Mutating a minibinder against Kribbella chlorite dismutase

The target is chlorite dismutase from Kribbella, possibly just one domain of it.

Target sequence: MVGSPQPDWPALERLKDELQHEFGDQGVDHVEYVVAFSAPFDFSVWLGTATDAERDALAAEPALDDRVRAAADGCGLAELVRGTTVESKETVDRDYGGWFYRLR

Starting minibinder: MSKEVLKKLFKGKLSDKELHEIASEVAEEALKKLIKEGLSKEEIIEKVFDIFEELVEEAENEKEISQITNVWLHFKVYFSSLVEELESQ

Predicted structure:
């Protein structure tokens, strides 16, 4: 955005919604992003699934990064996506004790 | 910003912008503490982690935990950026 240097918050919020819609039938029930402090505000995407099986299937999909970037393109953010991580609540709860600790 | 102020803020529904603003404020306060007390970046991150861990333990629902986790993640990114900029002067 010209002027004040901030992320495009409405676009990022739309992207979270779009990714939940895009991947919901593959078990994604949680989407987050981690955005840089400074312009151009590039970001990483986290896709959370309920189960390990859903996580593994999604992570093995060759087109995963392309699908995430395509959703981001629909929000005007494609060039800012640094990467995508897939993780499951089962792994998070079992191995870390919760998302807060997983993301430590 | 104190733990008690943060706890009250996380009871409400916060937009992504609001979560970012909170993370920025915590990061700025952390930078001031690093400078004033001469502590390492890692020591400050550990102290802030302890505060956020308490917030998570006291949280009443998943929405609160999610917001706390989001601010914690962005705090780490923002604080690291601020320290890097300070060290480049």
């Amino acid at each position: 955005m010209v002027g004040s240097p901030q992320p495009d918050w409405p676009a990022l919020e739309r992207l979270k919604d779009e990714l939940q819609h895009e991947f919901g039938d593959q078990g994604v029930d949680h989407v987050e992003y981690v955005v840089a402090f400074s312009a151009p505000f590039d970001f990483s995407v986290w896709l959370g699934t309920a189960t390990d099986a859903e996580r593994d299937a999604l992570a093995a999909e060759p087109a995963l990064d392309d699908r995430v970037r395509a959703a981001a393109d629909g929000c005007g953010l494609a060039e800012l996506v640094r990467g995508t991580t897939v993780e499951s609540k089962e792994t998070v709860d079992r191995d870390y004790g919760g998302w807060f600790y997983r993301l430590r | 910003m104190s733990k008690e102020v943060l706890k009250k803020l996380f009871k409400g529904k916060l937009s992504d912008k609001e979560l970012h603003e909170i993370a920025s404020e915590v990061a700025e306060e952390a930078l001031k503490k690093l400078i004033k007390e001469g502590l390492s970046k890692e020591e400050i991150i550990e102290k802030v982690f302890d505060i956020f861990e308490e917030l998570v333990e006291e949280a009443e629902n998943e929405k609160e935990i999610s917001q706390i986790t989001n601010v914690w993640l962005h705090f780490k990114v923002y604080f690291s950026s601020l320290v890097e900029e300070l060290e480049s002067q």

All structures and binding effects described here are computed, not measured.

The first design is E53F+T69L. In the starting binder, our reference, E53 on helix 3 touches the target's F100 and hydrogen-bonds to its Y101, while T69 on helix 4 rests against F100. Predicted affinity is greatly diminished. L69 reaches target W99, F100 and L103, but F53 cannot make the hydrogen bond, and the pose shifts, costing binder D16 its salt bridge to target K16. Either mutation could be responsible, and neither is kept.

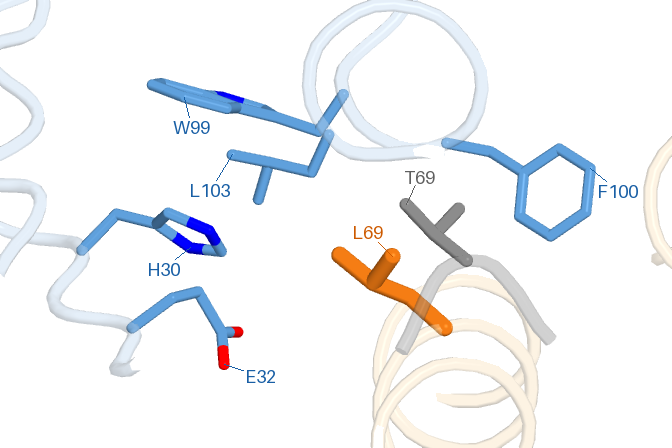
T69L near target W99, F100 and L103, with the old side chain in gray, the new one in orange and target residues in blue. These views use one predicted model apiece and draw its polar contacts as dashes; only those that persist from model to model count as bonds in the text.

Next is T69S+N70F, both on helix 4, where T69 contacts target F100 and N70 hydrogen-bonds to target E32. This variant's modelled grip is tighter than before, and it becomes the reference. S69 only grazes the target, while F70 lies against its Y33. Burying an aromatic ring plausibly outweighs the lost hydrogen bond, though the two mutations cannot be separated.

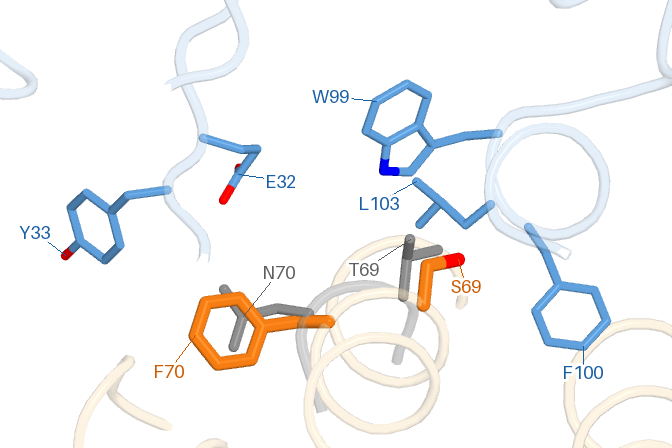
T69S+N70F with target E32, Y33, W99, F100 and L103.

D16S+H20W changes helix 2. D16 has its salt bridge to target K16 and a hydrogen bond to target Y33; H20 touches target W9 and F37 and bonds to the backbone of V35 and A36. With this pair, the binder is predicted to hold more firmly, so both are carried forward. W20 keeps the backbone bonds and adds contact with target Q6, P7 and V35. S16 hydrogen-bonds to target K16, E32 and, through backbone, E13. Broader ring contact and one less negative charge beside those glutamates may both help.

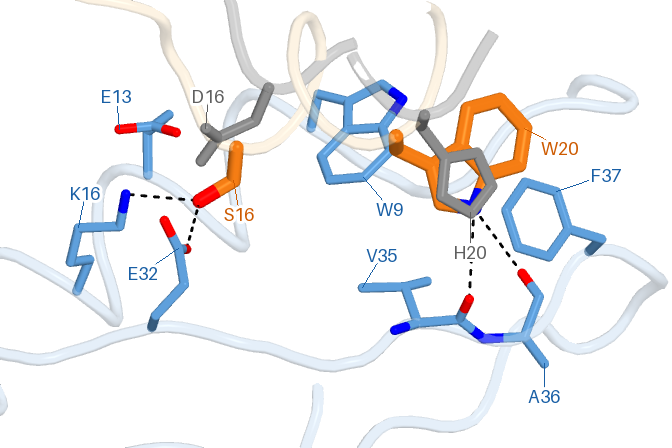
D16S+H20W with target W9, E13, K16, E32, V35, A36 and F37.

In G12K+K17Q, G12 is a loop residue with no lasting target contact, and K17 on helix 2 leans on target W9. Computed affinity falls far below the reference, which stays. K12 finds no partner, and Q17 keeps W9 while bonding to target Q6, but binder S16 loses its bonds to target E13 and E32. The loop may need glycine's flexibility, though the contacts do not establish that.

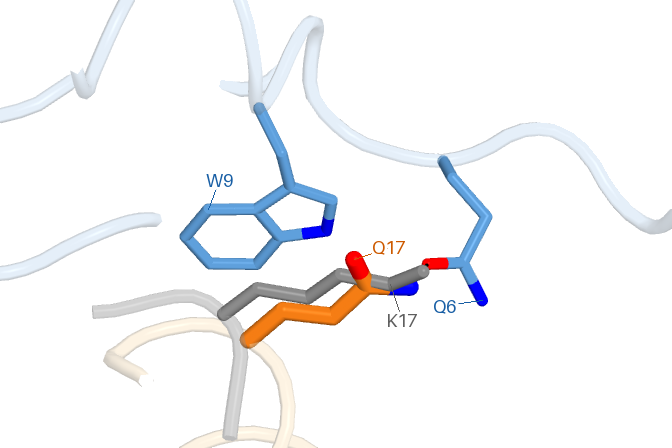
K17Q with target Q6 and W9.

F49L+Y78K replaces two aromatics: F49 on helix 3, against target F100 and R104, and Y78 on helix 4, against target F37. The predicted grip is looser, and the pair is dropped. Both new residues keep the same partners, while binder S16 rearranges its hydrogen bonds. Leucine may cover F100 less well than a ring does, but it is not tested alone.

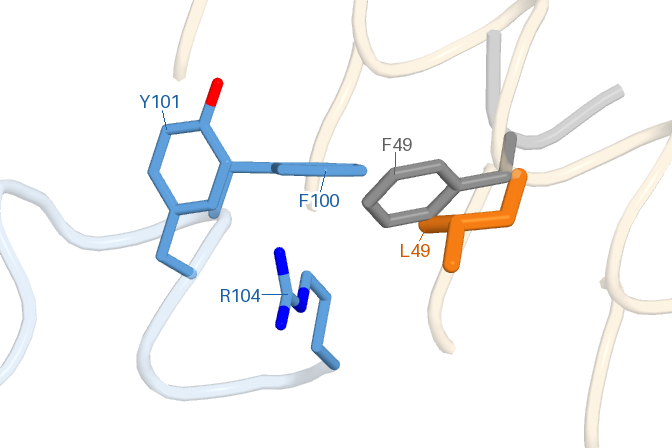
F49L with target F100, Y101 and R104.

W20L+Y78F alters the tryptophan spanning target Q6, P7, W9, V35 and F37, along with the tyrosine beside F37. In the model, the binder holds far less firmly, so the reference stands. F78 still meets F37, but L20 touches only V35 and makes no backbone bonds. That points to position 20, where leucine offers neither a broad ring nor a side-chain hydrogen-bond donor.

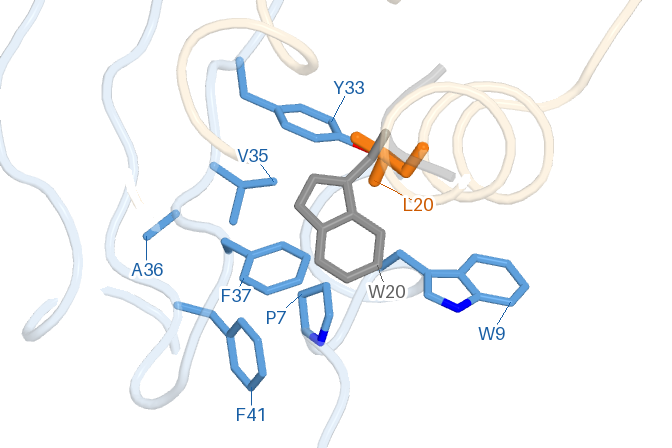
W20L with target P7, W9, V35, A36 and F37.

Now take S16N+H74N. S16 bonds to target E13, K16 and E32. H74 on helix 4 touches target V34, V35 and F37 and bonds to the V35 backbone. Predicted affinity is diminished, and neither is adopted. N16 bonds to target E13, E32 and Y33, but N74 retains only F37. Losing histidine's hold on the target's strand is a likely cost, though N16 may contribute.

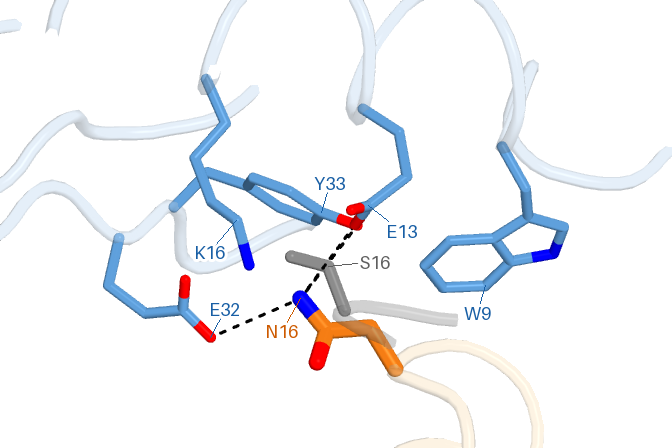
S16N with target W9, E13, K16, E32 and Y33.

S24F is a single mutation on helix 2, where the serine sits against target F37. The computed grip is much looser, and serine stays. F24 reaches target W9 as well as F37, but binder W20 loses target Q6 and P7. The added ring probably crowds the tryptophan a helical turn away.

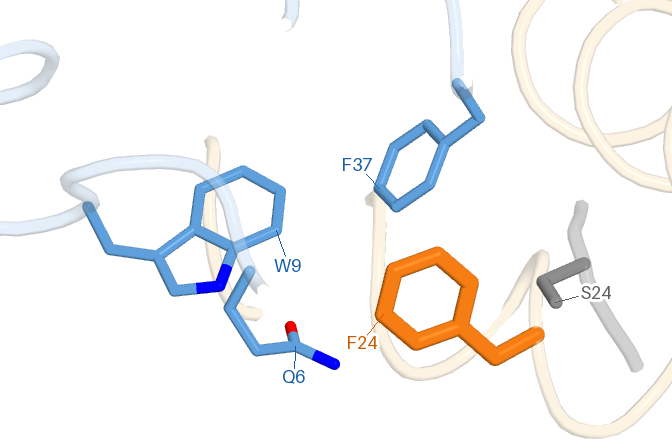
S24F with target Q6, W9 and F37.

S16K+K17Q changes the hydrogen-bonding serine and its neighbor, both of which touch target W9. The binder is expected to hold far less firmly, and the pair is discarded. The binder's new K16 forms a salt bridge with target E13, and Q17 bonds to target W9, yet binder W20 loses its backbone bonds to target V35 and A36. The new polar contacts seem to come at the price of seating that ring properly.

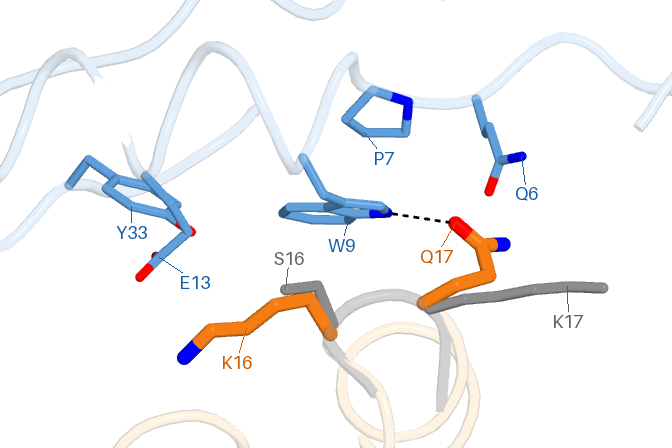
S16K+K17Q with target Q6, P7, W9, E13 and Y33, the old binder laid onto the new pose.

S66R replaces a helix 4 serine that hydrogen-bonds to target H30. Predicted affinity improves, making this the new reference. R66 lies along target H30, E32 and W99 and forms a salt bridge with E32, while binder F70 gains contact with W99. Arginine likely suits the spot because it is long enough to reach the carboxylate and has a flat end that sits well beside rings.

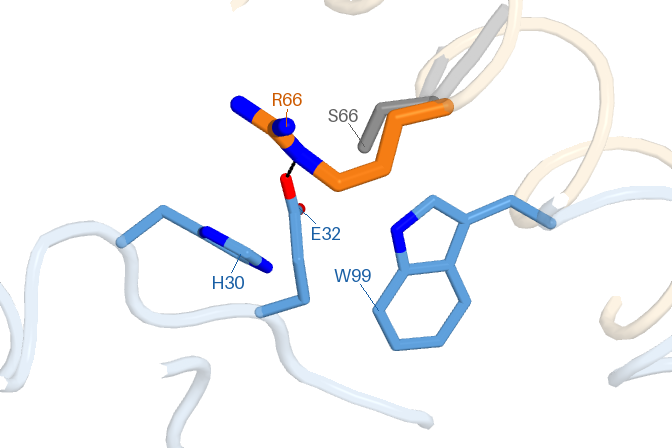
S66R with target H30, E32 and W99.

E53A trims the glutamate that touches target F100 and bonds to target Y101. The modelled grip is about as tight as before, and the reference is unchanged. A53 still touches F100, and binder F49 picks up Y101. The hydrogen bond appears dispensable, so its loss alone probably does not explain the E53F+T69L result.

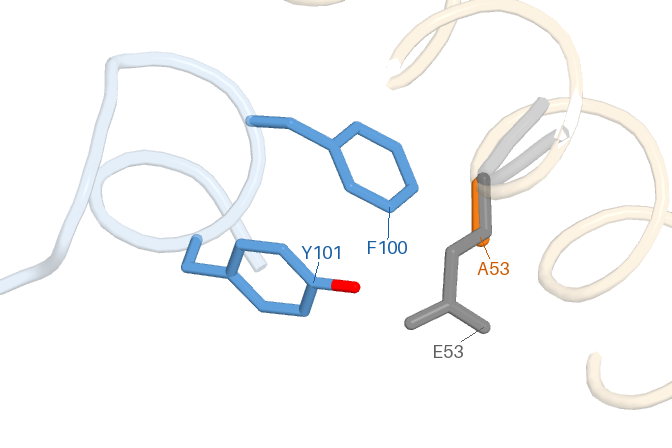
E53A with target F100 and Y101.

W20Y+Y78K revisits the tryptophan bonded to the backbone of target V35 and A36, and the tyrosine against target F37. The binder is predicted to hold about as firmly, and the pair is not taken up. Y20 covers much the same surface and keeps the A36 bond, while K78 still touches F37. Another polar aromatic apparently serves at 20. Tolerance of K78 here also casts more suspicion on F49L in the earlier pairing.

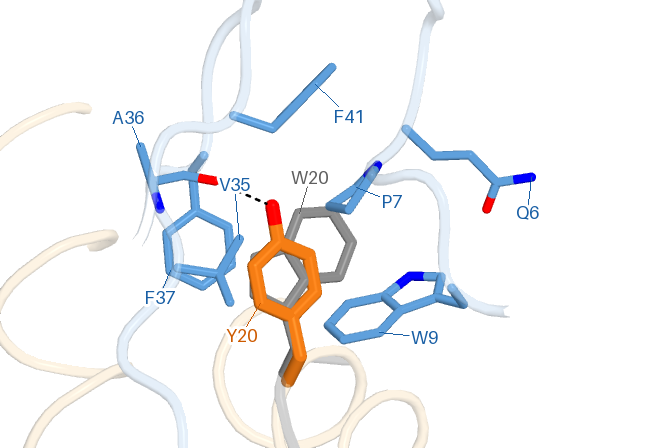
W20Y with target P7, W9, V35, A36 and F37.

S69F enlarges a serine that now touches target W99 and F100 and bonds to the F100 backbone. Computed affinity is essentially retained, and S69 remains. F69 extends to target W46 and R102, but the backbone bond goes, as does binder R66's salt bridge with target E32. Gains and losses seem to cancel.

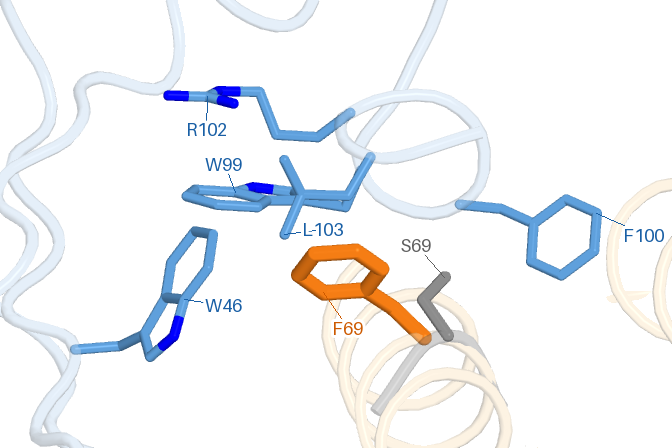
S69F with target W46, W99, F100 and R102.

In S16N+K17Q, both original residues touch target W9, and S16 also bonds to target K16. The predicted grip is looser, so neither is kept. N16 turns toward target E13 and Y33, giving up those partners, while Q17 stays on W9. Both mutations have appeared in other designs with weaker predictions, always with a companion, so the cause is unresolved.

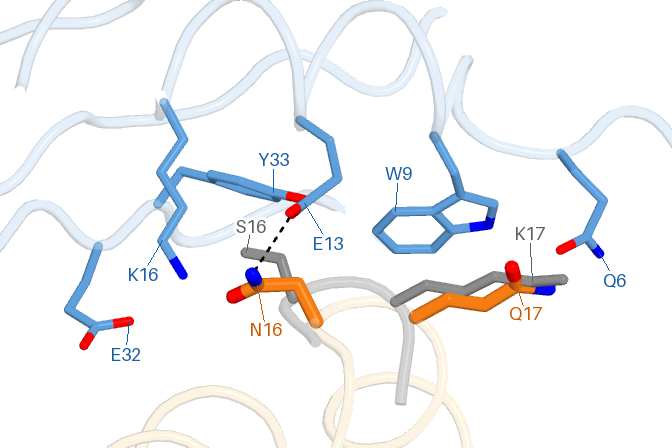
S16N+K17Q with target W9, E13, K16 and Y33.

L73V shortens a helix 4 leucine that contacts target V34 and L103. In the model, the binder holds far less firmly, and leucine stays. V73 reaches only V34, and binder W20 loses its backbone bonds to target V35 and A36. Leucine's length probably bridges the two hydrophobic residues and steadies the wider interface; valine is also less favorable in a helix.

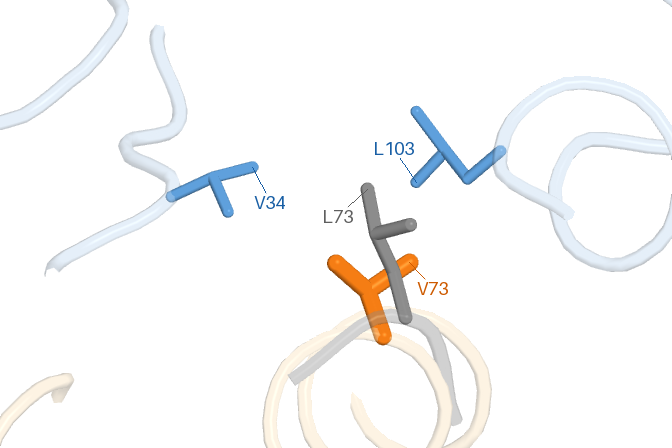
L73V with target V34 and L103.

K17R+E53P changes the lysine on target W9 and the glutamate at target F100 and Y101. Predicted affinity is diminished, leaving the reference in place. R17 keeps W9, P53 touches only F100, and binder R66 loses its salt bridge to target E32. Since alanine is tolerated at 53, proline's distortion of helix 3 is a plausible cause, though R17 is not ruled out.

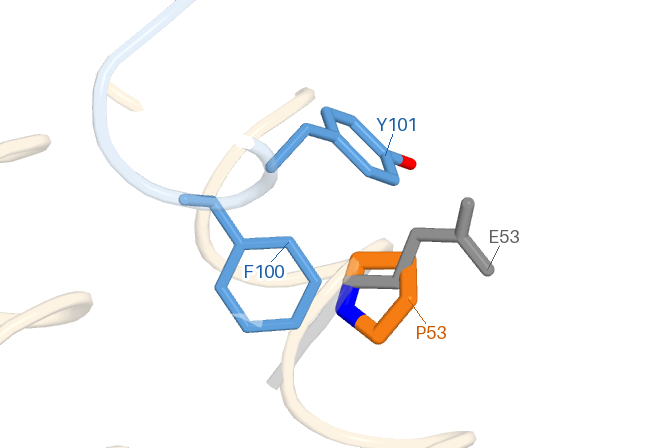
E53P with target F100 and Y101.

K17G+S69A strips the lysine from target W9 and removes the hydroxyl from the serine bonded to the backbone of target F100. The computed grip is hardly tighter or looser, and the reference stands. G17 merely brushes target W9 and E13, while A69 sits against target W99, F100 and L103. Neither the lysine contact nor that bond looks essential, so the earlier losses involving position 17 probably reflect the incoming side chains or their companion mutations.

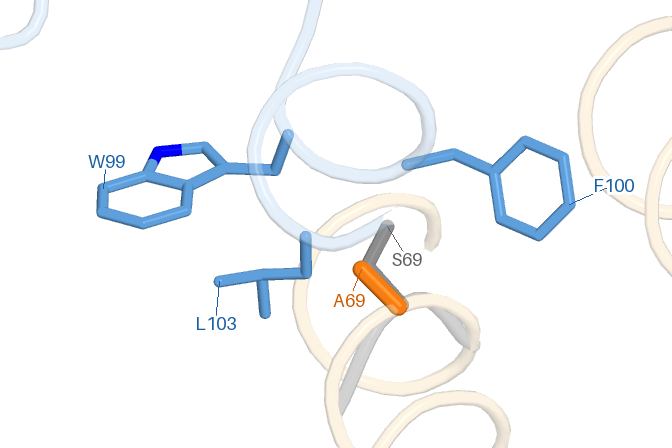
S69A with target W99, F100 and L103.

The best design overall is D16S+H20W+S66R+T69S+N70F, predicted to bind far better than the start, with a confidently modelled interface.

Final sequence: MSKEVLKKLFKGKLSSKELWEIASEVAEEALKKLIKEGLSKEEIIEKVFDIFEELVEEAENEKEIRQISFVWLHFKVYFSSLVEELESQ

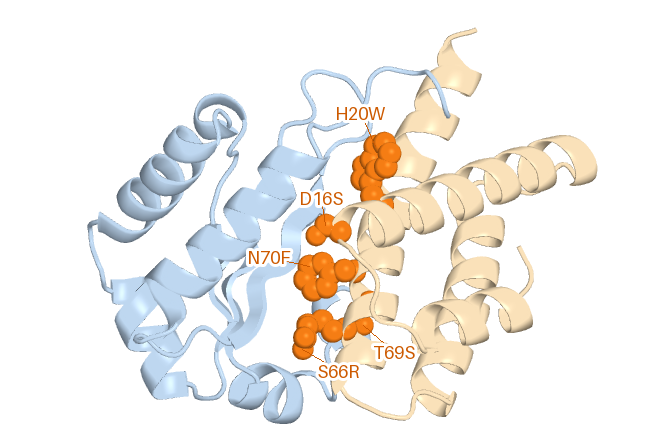
The final complex, with the target in pale blue, the binder in pale orange and side chains that differ from the start as orange spheres.

The predictions favor a binder that covers the target's hydrophobic surface while hydrogen-bonding to its exposed backbone. Binder position 20 does best with an aromatic that can donate a hydrogen bond, tryptophan or tyrosine, lying among target P7, W9, V35 and F37. Leucine at 73 bridges target V34 and L103, and arginine at 66 pairs with target E32 beside W99. With evidence only from paired mutations, the predictions also favor serine at 16, histidine at 74 by the target's V35 backbone, phenylalanine at 49 on target F100, and phenylalanine at 70, which ends up among target V34, W46, W99 and L103.

Positions 69 and 78 allow some variety, and 53 accepts alanine. The changes to avoid, by these predictions, are a bulky ring at 24, valine at 73 and probably leucine at 20 or proline at 53, with caution over glutamine at 17 and lysine at 12. An extra contact tends not to pay when it unseats the ring at position 20.